Scientist: The target is a bacterial DUF1579 domain-containing protein: MTGDVMGKPVVYDMLAGPTLAGAFTEIHMIDAKQPPEYEARVFIGYDDESDSIIAHWMDSFGARYSIPHGTGTLTADTIRFVVPYADGPFRDTLIYDEKGGAWQFVIEASQGDGSWKHFARYSVQPTDGRR

The starting binder is a nanobody, numbered sequentially along its chain: QVQLVESGGGSVQAGGSLRLSCAASGKLLHISYFGWFRQAPGKEREGVAALNDFYDRTYYADSVKGRFTVSLDNAKNTVYLQMNSLKPEDTALYYCAAAYIGLGAGLKPRKYDYWGQGTQVTVSA

Computed backbone of the complex, before any changes:
């Protein structure tokens, strides 16, 4: 998985697969550098009663940065959720690009005026998600 | 992980100027906040000036507005505090601090994850 954070290049290893008896899909991202500079585990579940995505983002910034969970939607090729951080909401979008054969993971920050500023982008190749 | 080293402190007469520097190194990729804090003897640490480089926001305590300016040199990973029209009340140990985006750090010291050792500023009447 390659991309950028705030315009600076990154390389992450990424695994996605079912977890917690299939109740969630986990996305595990870890910086390929040794020692890793960043690691995250993102748990995505679907609530059919509300027809919505619930996302929990836990990362190496620390526990206090993971307090709000995200909520969002699933469509045919897109998972999108918003995490309401105190500095402003972040919007996370995972889109399958059929022409490129890869997923795009895009993270954007609300600027408070209805616009969204680029925070991060990753091109993600599917892997066999055995855990 | 993040190291912060302050310099530029010293003694100056009231009305004078000083420029503090804070060199940041280490794992800076996700750092978006840099802040200056101060602590006078017998007082609590207080926010002086800060910036958020991702949102291009700056924050100043009312007591320093118009006199102090915070800035960042991204090429050198160095944060500056230009202090003009200094007053004896500005006498304190000054600290540089850094934080990730997300928590609304601003001038709130408890929201900062990384701290320097401090540099003394003394302003004589």
């Amino acid at each position: 998985m390659t991309g950028d954070v705030m315009g600076k290049p990154v390389v992450y290893d990424m695994l996605a697969g079912p977890t917690l008896a299939g109740a969630f899909t986990e996305i595990h991202m870890i910086d390929a550098k040794q020692p890793p500079e960043y690691e995250a585990r993102v748990f995505i579940g679907y609530d059919d009663e509300s027809d919505s995505i619930i996302a929990h983002w836990m990362d190496s910034f620390g526990a206090r940065y993971s307090i709000p969970h995200g909520t969002g939607t699933l469509t045919a090729d897109t998972i999108r959720f918003v995490v309401p951080y105190a500095d402003g909401p972040f919007r996370d979008t995972l889109i399958y690009d059929e022409k490129g054969g890869a997923w795009q993971f895009v993270i954007e920050a609300s600027q408070g005026d209805g616009s969204w500023k680029h925070f991060a982008r990753y091109s993600v190749q599917p892997t066999d998600g055995r855990r | 992980q993040v190291q912060l080293v302050e310099s530029g402190g010293g003694s100056v007469q009231a009305g004078g100027s000083l420029r503090l520097s804070c060199a940041a190194s280490g794992k800076l990729l996700h750092i978006s906040y840099f802040g200056w804090f101060r602590q006078a003897p017998g007082k609590e640490r207080e926010g002086v000036a800060a910036l958020n480089d991702f949102y291009d926001r700056t924050y100043y305590a009312d007591s320093v507005k118009g006199r102090f300016t915070v800035s960042l040199d991204n090429a050198k990973n160095t944060v500056y505090l230009q202090m003009n029209s200094l007053k004896p009340e500005d006498t304190a140990l000054y600290y540089c601090a850094a934080a990730y985006i997300g928590l609304g750090a601003g001038l709130k010291p408890r929201k900062y994850d990384y701290w320097g050792q401090g540099t003394q500023v003394t302003v004589s009447a």

How does it sit?

Colleague: All three binding loops take part. CDR1 reaches target residues including Val5, Glu37 and Asp87. CDR2 lies against the target's Met6, Ala109 and Lys117 to Phe119, while CDR3 spans its helical Arg64 and Tyr65 and the loop carrying Asp87. Every structure and outcome here is computed, not measured.

Scientist: In CDR3, Ile101 packs against the target's Asp87, Phe90 and Phe119. Does I101Y leave binding intact?

Colleague: Yes, predicted binding is essentially untouched, and the starting design stays. Tyrosine trades the target's Phe119 for Tyr85 and hydrogen-bonds to the backbone of Asp87 and Gly88. A few contacts elsewhere disappear, so gains and losses may cancel.

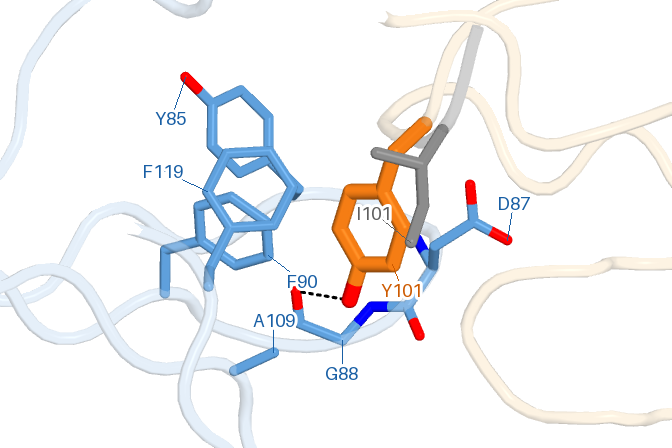
I101Y near target Tyr85, Asp87, Phe90 and Phe119, with the old side chain gray, the new one orange and target residues blue. Dashes in these pictures mark polar contacts in a single prediction; the text goes by what most predictions agree on, which may be fewer bonds.

Scientist: Asp113 in CDR3 forms a salt bridge with the target's Arg64 and a hydrogen bond with its Tyr65. Would I regret ordering D113S?

Colleague: Probably; predicted binding gets worse. There is no reliable structure to inspect, but a short, neutral serine cannot replace that charge pairing.

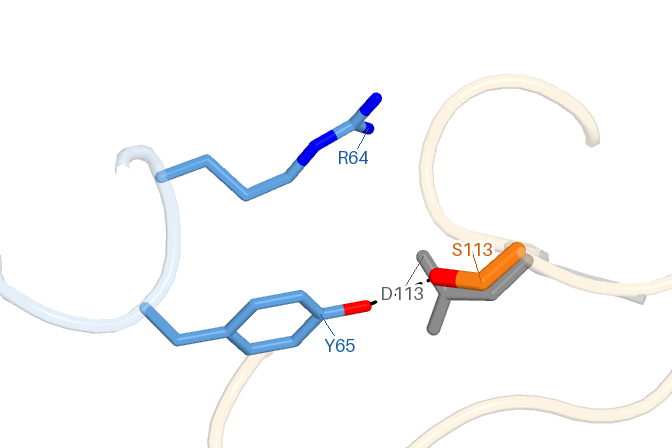
D113S with target Arg64 and Tyr65.

Scientist: Phe54 in CDR2 nestles among the target's Met6, Ala109, Lys117, His118 and Phe119. Does F54N/D113G, which also changes that aspartate, weaken binding?

Colleague: Yes, severely, in the prediction. The complex is too uncertain to read contacts from. Losing both an aromatic ring and a salt bridge is a plausible cause, though their shares can't be separated.

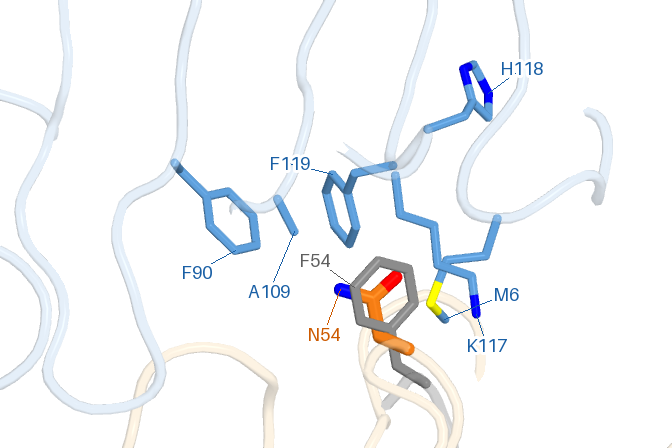
F54N with target Met6, Ala109, Lys117, His118 and Phe119.

Scientist: Arg57 in CDR2 only grazes the target's Asp87, and Gly102 in CDR3 hydrogen-bonds through its backbone to the target's Ala86 and Asp87. Does R57K/G102R make a better or a worse binder?

Colleague: A far better one, as modelled, and it becomes the best design so far. Arg102 keeps those bonds, forms a salt bridge with the target's Asp59, packs against Phe61, Tyr65 and Tyr85, and hydrogen-bonds to the Tyr65 backbone. A long, positive side chain seems suited to reaching past aromatic rings to an acid. The binder's Lys57 makes no lasting contact, which points toward Arg102, but neither substitution is tested alone.

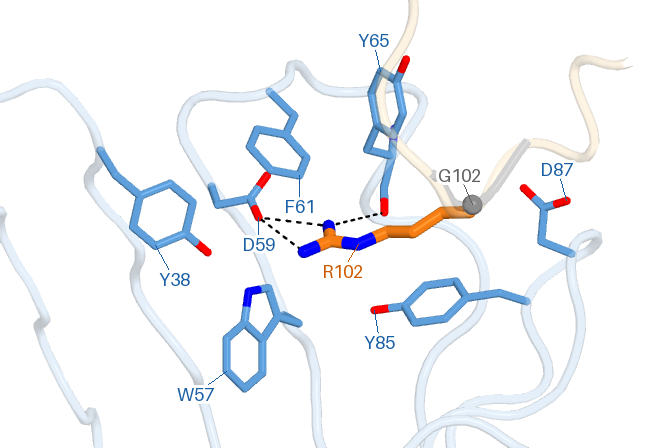
G102R with target Asp59, Phe61, Tyr65, Tyr85 and Asp87.

Scientist: In that design, CDR2's Tyr55 rests on the target's Ala109 and hydrogen-bonds to the backbone of Ser110. How does Y55F fare?

Colleague: It is predicted to fare better, and is carried forward. Phenylalanine keeps the Ala109 packing and gives up the hydrogen bond. Elsewhere, the binder's His30 and Phe54 gain hydrogen bonds to the target's Tyr12 and Lys117, respectively. Perhaps the loops settle better, but the local contacts don't explain the gain.

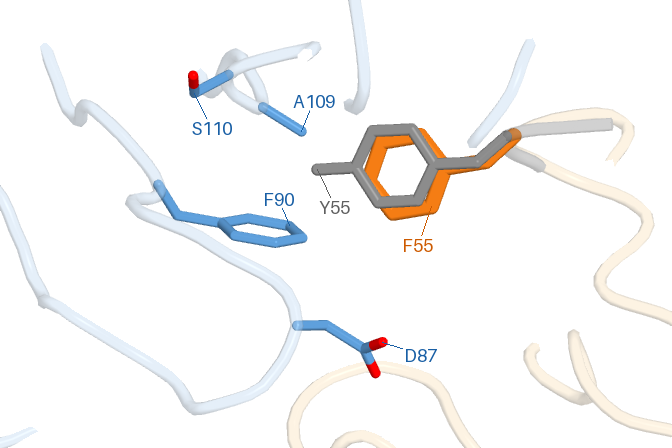
Y55F with target Phe90, Ala109 and Ser110.

Scientist: Ser32 in CDR1 just brushes the target's Met6. Does S32V make the association less stable?

Colleague: No, it is computed to be more stable, making this the best design so far. Valine packs against Met6, and its nonpolar branches probably suit methionine better than a hydroxyl does.

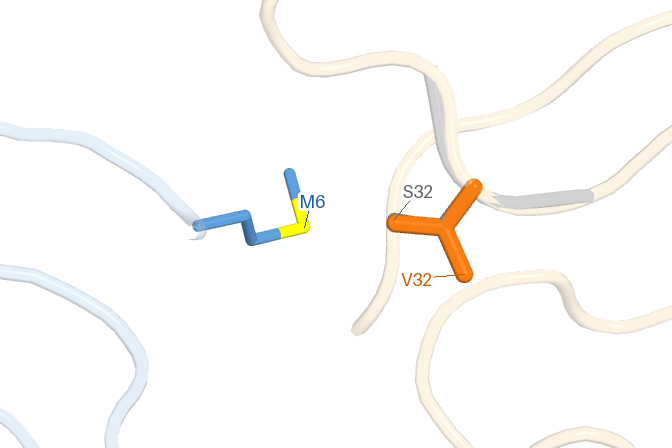
S32V with target Met6.

Scientist: Leu103 in CDR3 lies against the target's Arg64 and Tyr65, which Asp113 also engages. Does L103F/D113W leave binding intact?

Colleague: No, it greatly impairs predicted binding. Both new rings pack on the target's Phe61 and Tyr65, but neither holds Arg64, and the binder's Tyr100 loses its contact with Tyr65. The missing salt bridge fits the D113S result, though crowding from either ring could contribute.

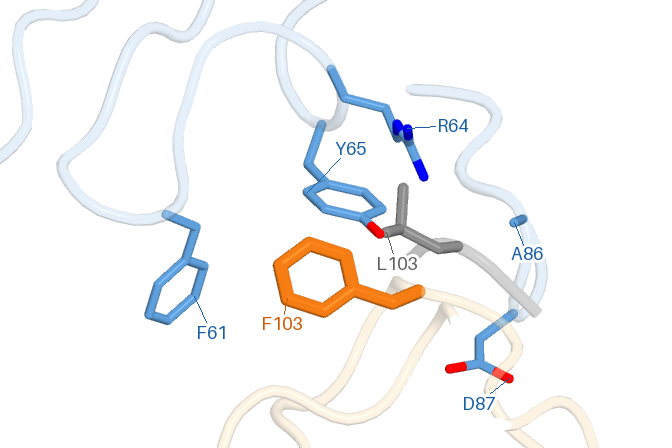
L103F with target Phe61, Arg64 and Tyr65.

Scientist: Our Val32 sits against the target's Met6. Is V32G something I'd regret ordering?

Colleague: Probably; binding is predicted to be much worse. Glycine has no steady contact with the target and may also loosen CDR1. Valine leading both serine and glycine suggests that Met6 rewards a nonpolar partner.

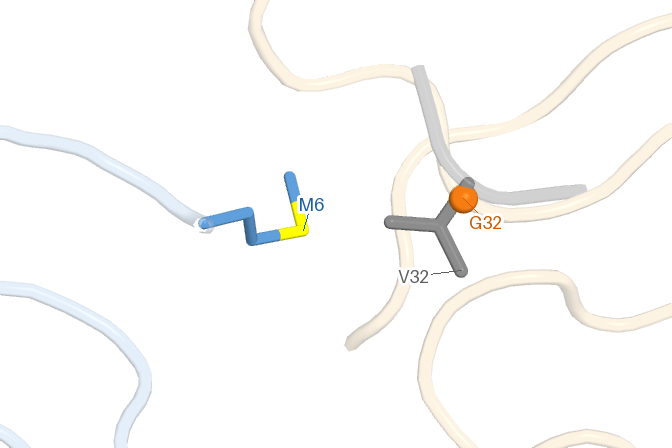
V32G with target Met6.

Scientist: Our Ile101 still touches the target's Asp87, Phe90 and Phe119. Does I101P weaken binding?

Colleague: Yes, the prediction says so. Proline touches the target's Phe61 and Phe119 but loses Asp87 and Phe90. Isoleucine and tyrosine both reach those two, so that packing may matter, and proline also constrains the backbone.

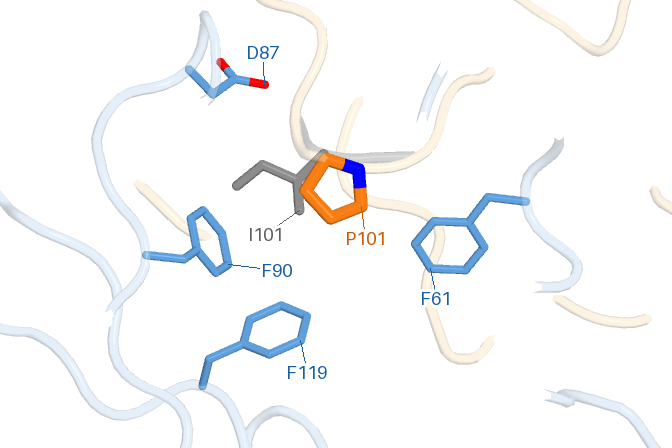
I101P with target Phe61, Asp87, Phe90 and Phe119.

Scientist: Tyr33 in CDR1 packs against the target's Asp87 and hydrogen-bonds to it. Is the Y33R variant a better or a worse binder?

Colleague: A much worse one, by prediction. Despite its opposite charge, arginine hardly reaches Asp87, and the binder's Ile101 loses its packing there too. Placement seems to matter more than charge.

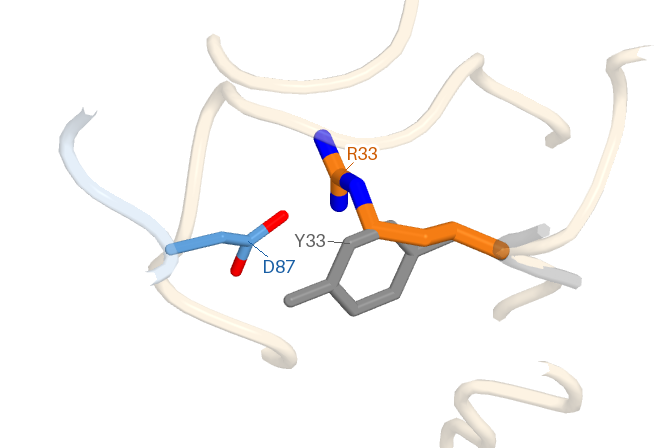
Y33R with target Asp87.

Scientist: Our Arg102 pairs with the target's Asp59 among aromatic rings, and our Gly104 hydrogen-bonds through its backbone to the target's Asp87. How does R102L/G104H compare with the best design so far?

Colleague: It is expected to fare far worse. Leucine retains aromatic packing but loses the salt bridge and the bond to the target's Tyr65 backbone. Histidine packs on the target's Ala86 and Asp87, while the binder's Leu103 loses its bond to Asp87. Nonpolar packing may not replace arginine's polar contacts, but either substitution could be responsible.

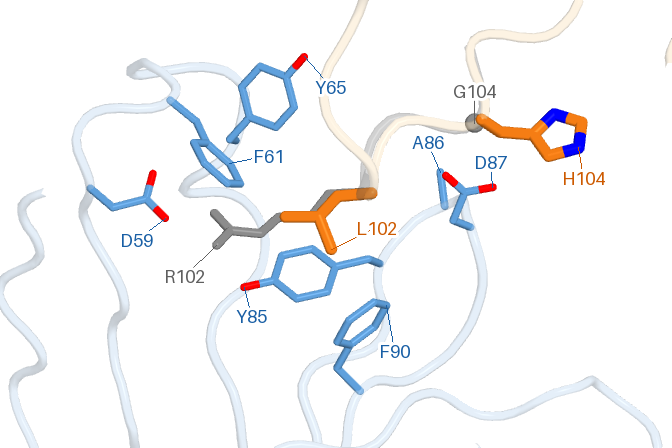
R102L/G104H with target Asp59, Phe61, Tyr65, Tyr85, Ala86 and Asp87.

Scientist: Our Tyr33 offers the target's Asp87 both a ring and a hydroxyl. Does Y33F destabilize the association?

Colleague: Yes, the modelled association is far less stable. The ring still packs on Asp87, but the hydrogen bond is gone. Together with Y33R, that suggests this carboxylate needs a precisely placed donor.

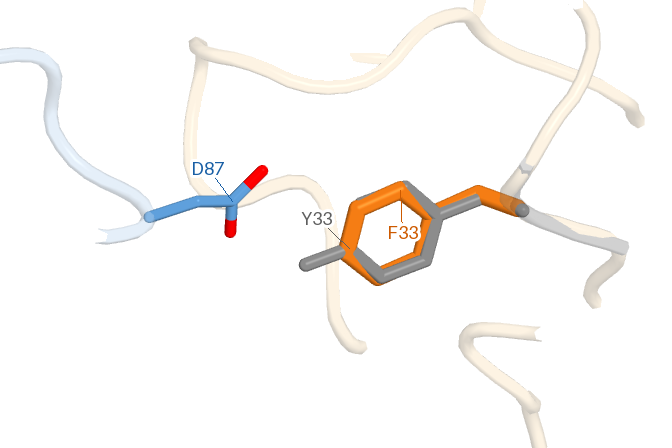
Y33F with target Asp87.

Scientist: Our Phe54 contacts the target's Met6, Ala109 and Lys117 to Phe119. Does F54L leave binding intact?

Colleague: No, predicted binding drops sharply. Leucine loses Ala109, His118 and the backbone hydrogen bond to Lys117, and CDR3 loses some hydrogen bonds too. It apparently cannot cover this patch as a flat ring does.

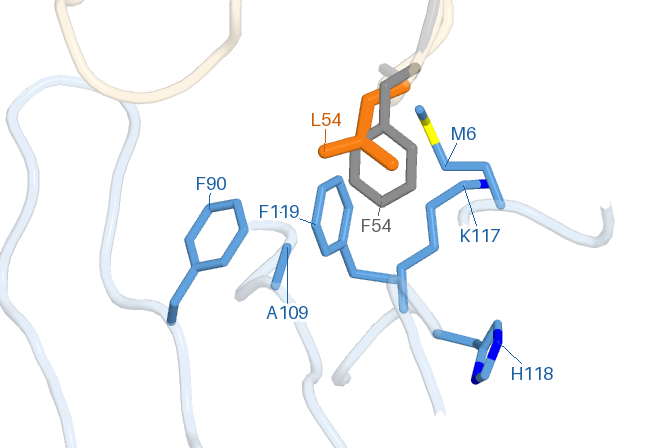
F54L with target Met6, Ala109, Lys117, His118 and Phe119.

Scientist: With that same phenylalanine and its neighbors as the starting point, would I regret F54Y?

Colleague: Not really; predicted binding is about unchanged, so Phe54 stays. Tyrosine keeps the same packing and hydrogen-bonds to the backbone of the target's Lys117 and His118. The ring appears to be what counts.

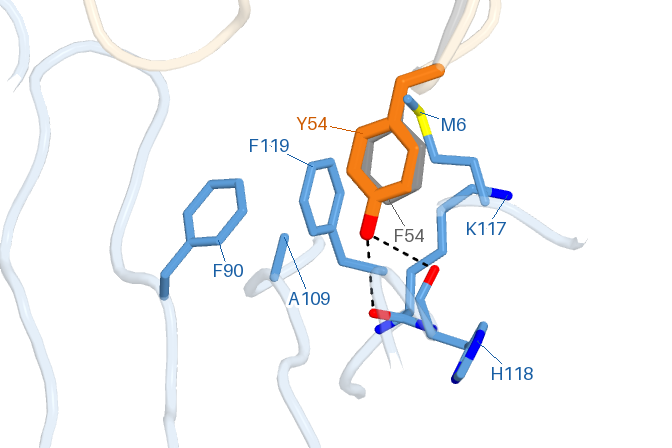
F54Y with target Met6, Ala109, Lys117, His118 and Phe119.

Scientist: Our Leu103 packs on the target's Arg64 and Tyr65, with a backbone hydrogen bond to its Asp87. Does L103I weaken binding?

Colleague: Yes, it is predicted to. Isoleucine keeps the same partners, so the contacts don't explain it. Branching nearer the backbone might fit this loop less comfortably.

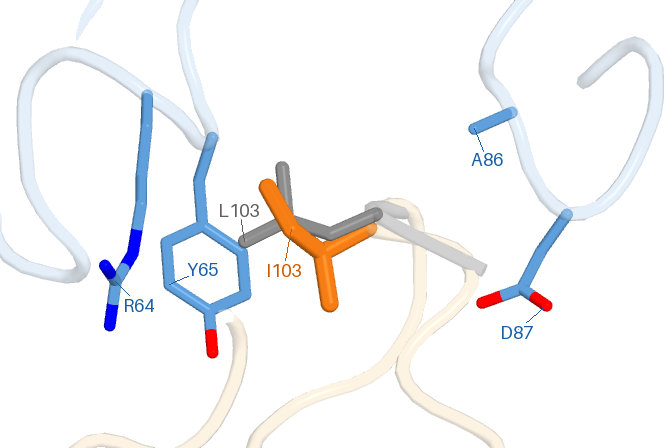
L103I with target Arg64, Tyr65 and Asp87.

Scientist: Our Gly104 meets the target's Asp87 through its backbone alone. Does G104L give a better or a worse binder?

Colleague: Neither; the prediction is comparable, and glycine stays. Leucine keeps the hydrogen bond and adds packing on the target's Ala86 and Asp87. There seems to be room here, which shifts suspicion in R102L/G104H toward losing arginine, although histidine alone is untested.

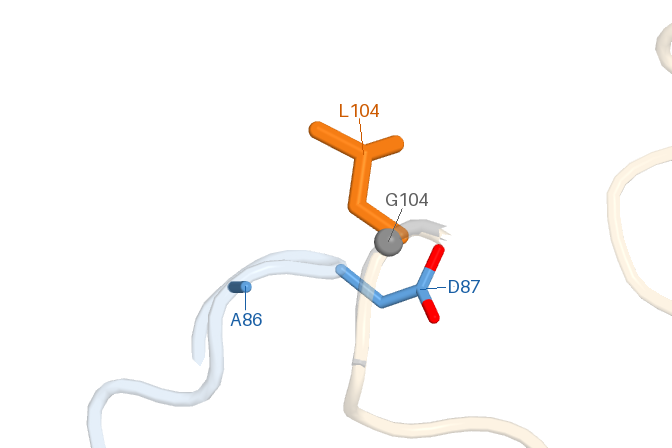
G104L with target Ala86 and Asp87.

Scientist: Which design is best overall?

Colleague: The one carrying S32V/Y55F/R57K/G102R, predicted to bind far better than the start, with a confidently modelled interface: QVQLVESGGGSVQAGGSLRLSCAASGKLLHIVYFGWFRQAPGKEREGVAALNDFFDKTYYADSVKGRFTVSLDNAKNTVYLQMNSLKPEDTALYYCAAAYIRLGAGLKPRKYDYWGQGTQVTVSA

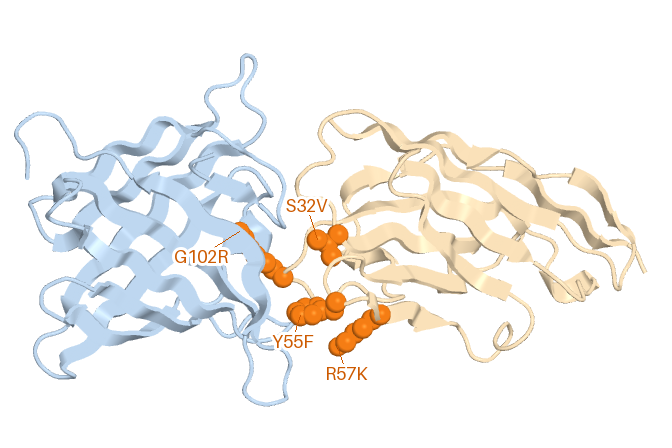
The whole final complex, with the target pale blue, the binder pale orange and side chains that differ from the start as orange spheres.

Scientist: So what does this target want from a binder?

Colleague: The predictions favor specific polar partners supported by close packing. The target's Asp87 takes hydrogen bonds from the binder's Tyr33 and the backbone of positions 102 to 104. Its Asp59 pairs with the binder's Arg102, and its Arg64 with the binder's Asp113. Around these, the favored binder residues are valine at 32, phenylalanine or tyrosine at 54, phenylalanine at 55, isoleucine or tyrosine at 101, and leucine at 103, while 104 accepts glycine or leucine.

The predictions argue against giving up either salt bridge, the hydroxyl at 33 or the ring at 54, and against glycine at 32, proline at 101 or isoleucine at 103.